Student: A proline sits in a short loop between two strand valines. What protein is this?

Tutor: Our target, the potassium transporter TrkA from Actinomycetes, or possibly one domain of it. Every structure and outcome we discuss is computed, not measured.

Student: The target sequence is: MDITRTTVPGVGVVHHFLTRGGQRFGVLLDQAGLRSLLLYGPDDPDVPVDRIALEHDEADQIAEVLHSAPIADRLASLERRLAELHGGSA

Our first template, a 94-residue minibinder, is: SLGGAQALYEELEEAESEREARRVVRQYIRYLERIVRRTSNPRVRRQVRRAIKINKMVLVELEGDAERLRRVMLNHILSFMREAQGPEMRRAVN

Structure prediction before any mutation:
Amino acid sequence: MDITRTTVPGVGVVHHFLTRGGQRFGVLLDQAGLRSLLLYGPDDPDVPVDRIALEHDEADQIAEVLHSAPIADRLASLERRLAELHGGSA
Amino acid sequence: SLGGAQALYEELEEAESEREARRVVRQYIRYLERIVRRTSNPRVRRQVRRAIKINKMVLVELEGDAERLRRVMLNHILSFMREAQGPEMRRAVN
């Protein structure tokens, strides 16, 4: 998996992820320690199409789920949950 | 020109709503994109393209927080104007 890091002055740090399956997402860690998930569309790789803001405990809960299974399995679960939040409600 | 960045800084200071502030920030991003198109200097192009990416992220990350958006972006524009006084960047901005 390709991981790159961008510091956004006054906001925080964004880690950009490119999976071997070709999916892109990001994780923002802001200056207050709050985390957001970022999803990217095909049009502009620099502009997320959606943001999921997480409270500290919500981020910890996601991390717990990710650690309880092999990394590949944990990433697949996260991607499925994110897709359900964006477009699964049809 | 550097005068273009100063004008955007002043417009952002005067913005009275999140909508107005976000419009000015989008105009600032377009101003930076014009600099990239006008210069062939690869160091300047890389530096300005990084700034474009960063400021696009700010628009998404600070959605709904007009006070923080204004504060962060005023500092970003000021930092750019200070960097643009260097000889390579000044040539590209002019």

Step one is L62→M, in binder helix 3, where leucine touches target V11. I claim it binds better. Do you agree?

Tutor: No, it is predicted to bind worse, with no reliable placement. Branched leucine may fit that valine better than flexible methionine.

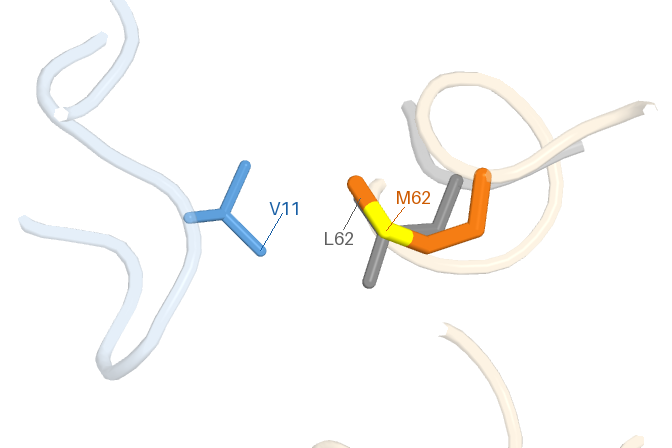
L62→M beside target V11, with old side chains gray, new ones orange and target residues blue. These views use one predicted model apiece and draw its polar contacts as dashes; a bond that most other predictions lack is treated as absent in the text.

Student: Next come K56→T, V60→F and R68→A. K56 pairs with target D44 and touches V47, V60 meets target P48, and R68, in helix 4, hydrogen-bonds to the target backbone at G10 and V11. Would switching improve our design?

Tutor: It is a predicted setback, without a dependable pose. Lost polar bonds or phenylalanine's bulk could be responsible.

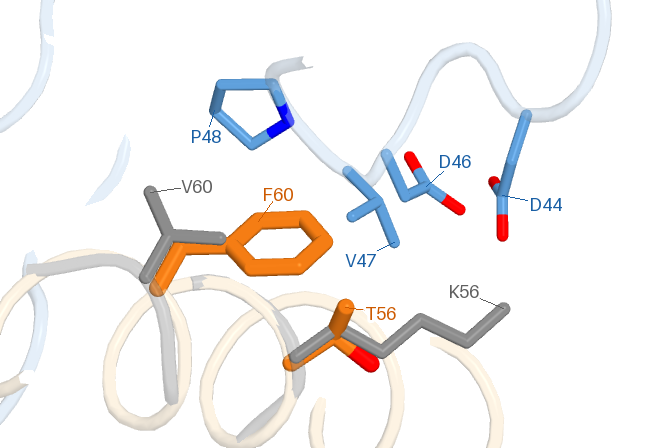
V60→F and K56→T laid onto the template's pose, near target D44, V47 and P48.

Student: Take K53→R, V58→I and L62→M, all in helix 3. K53 touches target H16 and D46, V58 grazes target V8 and V11, and L62 meets V11. Is binding unaffected?

Tutor: Essentially, by prediction, so the template stays. R53 adds a salt bridge to target D46, I58 rests on V8, and M62 shifts to G10. These gains may offset methionine's cost.

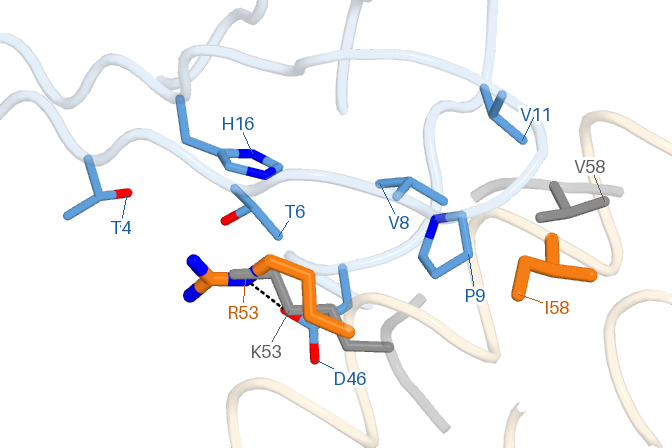
K53→R and V58→I near target V8, H16 and D46.

Student: Is binding worse or better with K56→H and R68→M, replacing the partners of target D44 and the G10–V11 backbone?

Tutor: Predicted worse, and no clear pose emerges. Histidine is mostly neutral and methionine's side chain cannot donate hydrogen bonds, so either could matter.

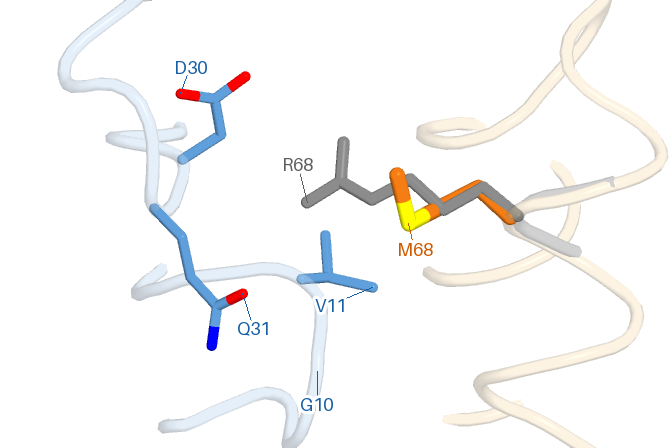
R68→M laid onto the template's pose, near target G10, V11 and D30.

Student: H76, in helix 4, lies against target P9 and hydrogen-bonds to its backbone. Should I prioritize H76→Y?

Tutor: Yes, predicted binding rises, and this becomes the template. Tyrosine keeps both interactions, and its larger ring probably covers proline better. Elsewhere, binder R68 gains a salt bridge to target D30, while binder K56 loses its own to D44.

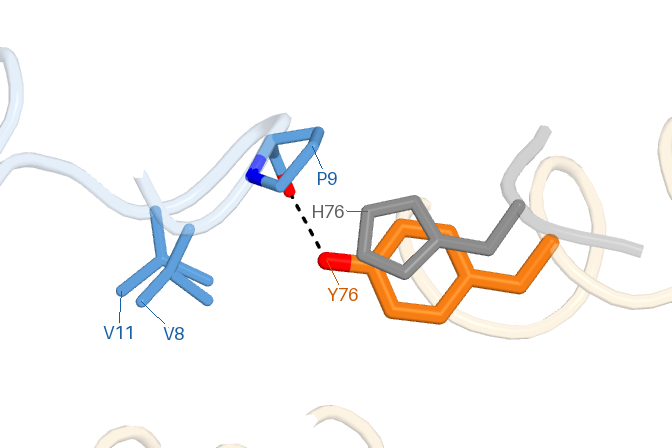
H76→Y beside target V8, P9 and V11.

Student: Suppose we introduce K53→L and E61→L. K53 now pairs with target D44 and D46. E61, in helix 3, touches target L28 and makes a backbone hydrogen bond with R51. What happens?

Tutor: Predicted binding weakens sharply, with no convincing pose. Leaving those aspartates without their lysine may be costly, though the mutations aren't separated here.

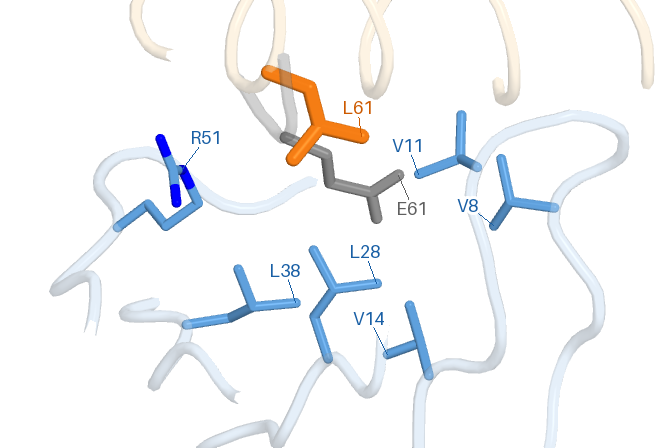
E61→L laid onto the template's pose, near target V11, L28 and L38.

Student: Consider K53→Q, M57→E and E63→R. K53 pairs with the aspartates, and M57, in helix 3, touches target P48. E63, in a loop, lies near target D50 and makes a backbone bond with R51. I claim a better binder. Agreed?

Tutor: No, it is predicted to be far worse and finds no trustworthy placement. Removing a positive charge and adding a negative one near target D44 and D46 plausibly contributes.

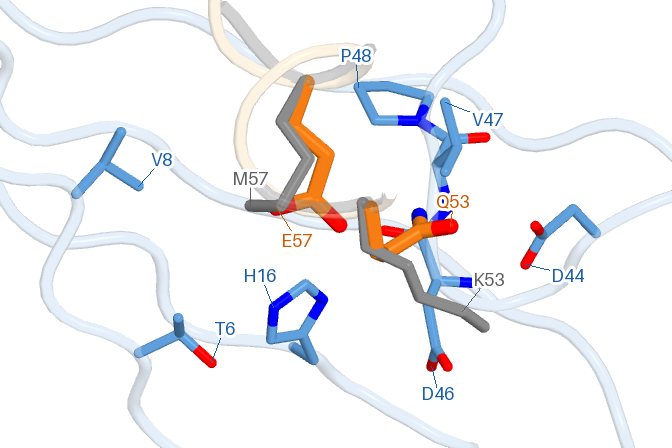
M57→E and K53→Q laid onto the template's pose, near target D44, D46 and P48.

Student: Would R45→K with E61→L be an improvement? R45, in helix 3, has no lasting target contact, while E61 meets target L28 and R51.

Tutor: Yes, a large predicted improvement, and our new template. L61 nestles among target V8, V11, V14, L28 and L38, keeping the backbone bond, while K45 still makes no stable contact. Leucine probably drives the gain, since burying glutamate among greasy residues is costly. That also points to K53→L as the problem in step six.

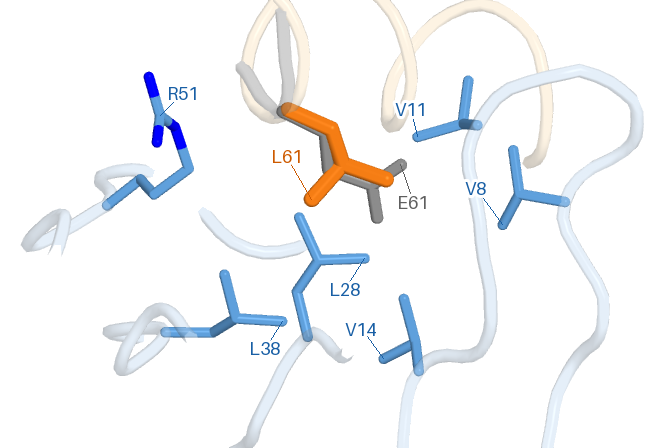
E61→L among target V8, V11, V14, L28 and L38.

Student: Now E10→D in helix 1, Q27→K in helix 2, and E63→K. The first two positions have no stable target contact, while E63 sits near target D50 and bonds to R51. Is binding unaffected?

Tutor: No, it is predicted to rise, and all three mutations enter the template. D10 and K27 remain without stable contacts, and K63 only brushes target R51. Relieving repulsion with D50 is a plausible reason, though unisolated.

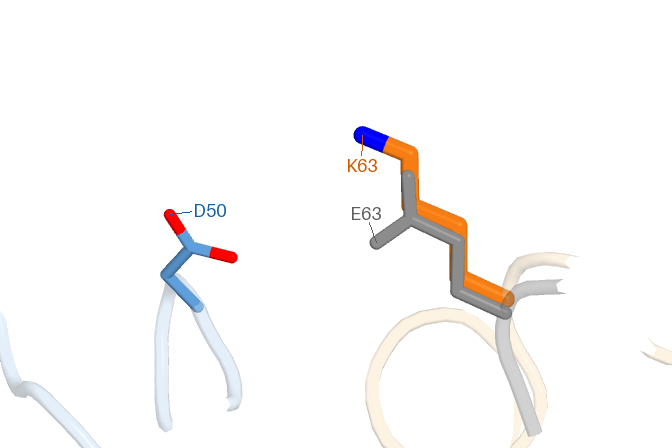
E63→K near target D50.

Student: L61 now touches target V8, V11, V14 and L38. Is L61→Y worse or better?

Tutor: Far worse, by prediction. Tyrosine keeps those contacts and reaches target P48, but binder I54 loses target V8, and binder R68 loses its bond to G10. The bulky ring may nudge its neighbours out of place.

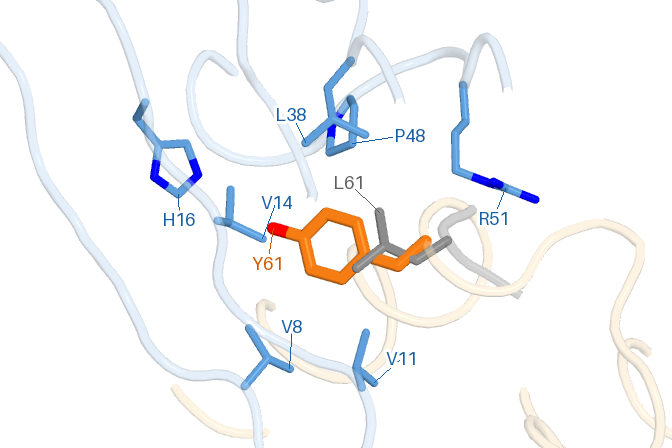
L61→Y among target V8, V11, V14, L38 and P48.

Student: Should I prioritize I54→N with Y76→H? I54, in helix 3, rests on target V8, and Y76 covers and bonds to target P9.

Tutor: No, predicted binding falls. N54 only skims target T6 through P9, and H76 keeps the hydrogen bond without the packing. Both probably give up nonpolar contact, and step five already favors tyrosine.

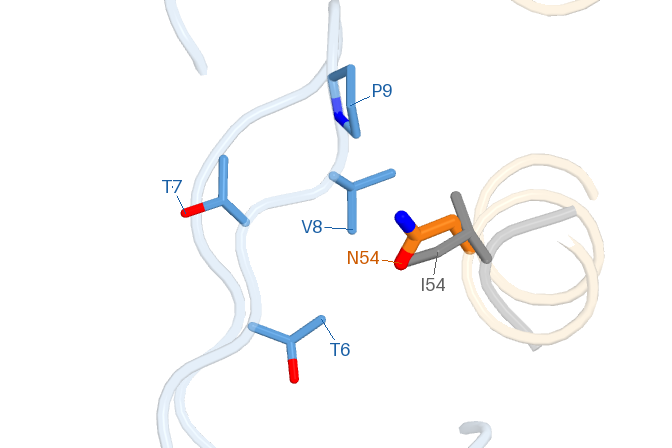
I54→N beside target T6, T7, V8 and P9.

Student: Suppose Y76→R replaces the ring against target P9. What happens?

Tutor: Predicted binding weakens greatly. R76 holds no stable contact, and binder I54 and L61 both lose target V8. The ring seems to help seat the binder on this loop.

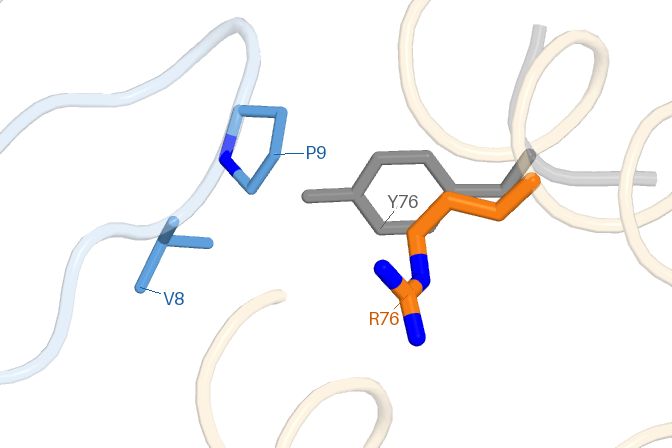
Y76→R near target V8 and P9.

Student: I claim L61→N, replacing the leucine among the target's valines and L38, binds better. Do you agree?

Tutor: No, it is predicted to be far worse. N61 keeps the backbone bond with target R51 and touches L28, but loses the valines. Asparagine is near leucine's size, so polarity is the likely problem.

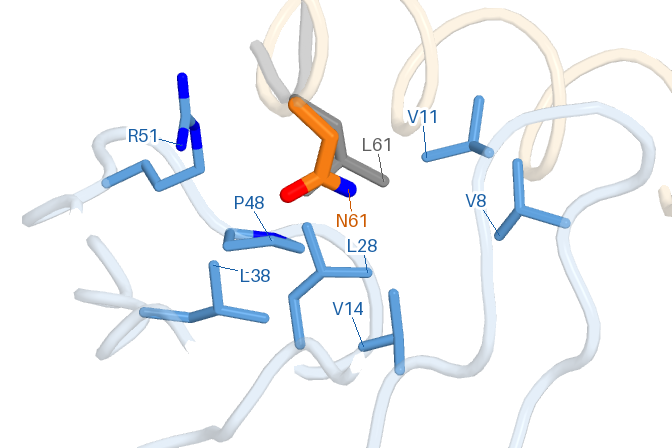
L61→N near target V8, V11, L28 and R51.

Student: Would K53→N, M57→Q and L62→M improve things? The old residues meet target D44 and D46, T6, and V11, respectively.

Tutor: They bring a large predicted setback. N53 merely grazes the target aspartates, Q57 moves to D46 and V47, and M62 stays on V11. The lost salt bridges are a likely cause, though the other mutations may contribute.

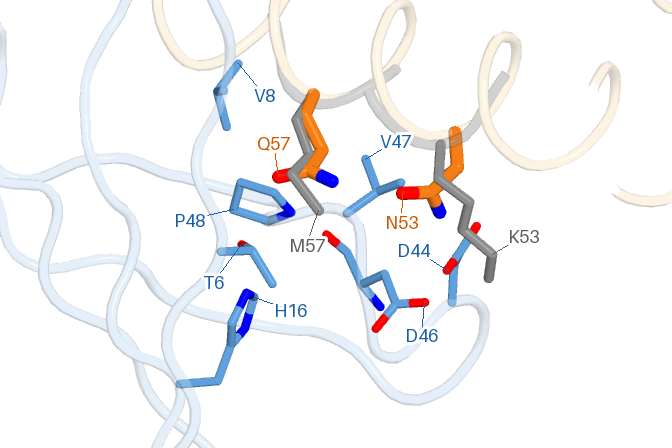
M57→Q and K53→N near target T6, D44, D46 and V47.

Student: Do L61→F and R68→Q leave binding unaffected? L61 occupies the target's greasy patch, and R68 bonds to its G10–V11 backbone.

Tutor: No, predicted binding drops. F61 adds contacts with target L28 and P48, but binder V60 loses P48, and Q68 bonds only to G10. Crowding or the lost hydrogen bond could explain it.

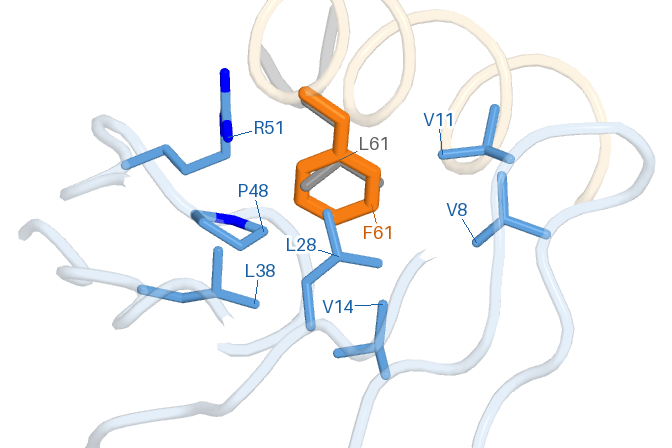
L61→F among target V11, L28, L38 and P48.

Student: V72, in helix 4, touches target G10 and V11. Is V72→I worse or better?

Tutor: Neither; predicted binding is about unchanged, so valine stays. I72 retains target G10 but loses V11, suggesting the extra carbon adds little.

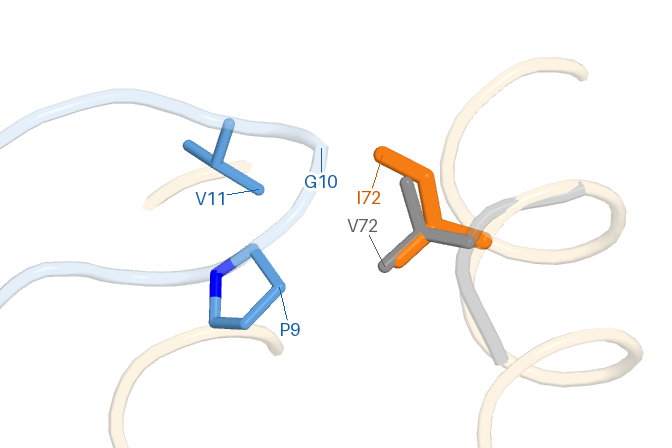
V72→I beside target P9, G10 and V11.

Student: Which design is best overall?

Tutor: The template from step nine, carrying E10→D, Q27→K, R45→K, E61→L, E63→K and H76→Y. It has a confident modelled interface and far better predicted binding than the start.

Its sequence is: SLGGAQALYDELEEAESEREARRVVRKYIRYLERIVRRTSNPRVKRQVRRAIKINKMVLVLLKGDAERLRRVMLNYILSFMREAQGPEMRRAVN

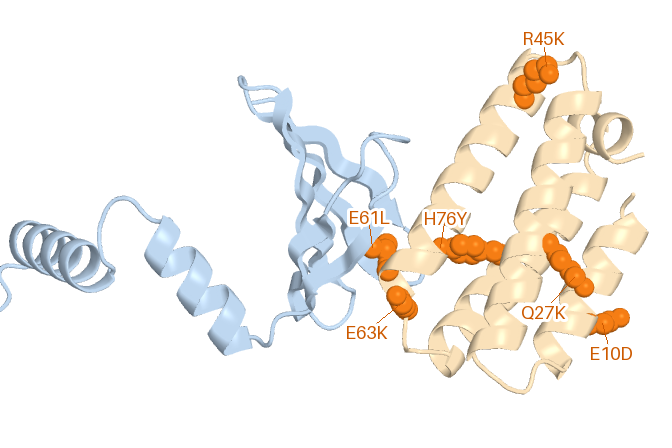
The final complex, with the target pale blue, the binder pale orange and mutated side chains as orange spheres.

Student: So what does this target want from a binder?

Tutor: The predictions favor leucine at binder position 61, against target V8, V11, V14 and L38, and tyrosine at 76, against target P9. Nonpolar I54, M57, V60, L62 and V72 support them. They also favor a positive residue at 53 for target D44 and D46, arginine at 68 for the G10–V11 backbone, and no acid at 63 near D50, though these preferences come from combined mutations. They disfavor polar or bulky aromatic side chains at 61, losing the ring at 76, and methionine alone at 62.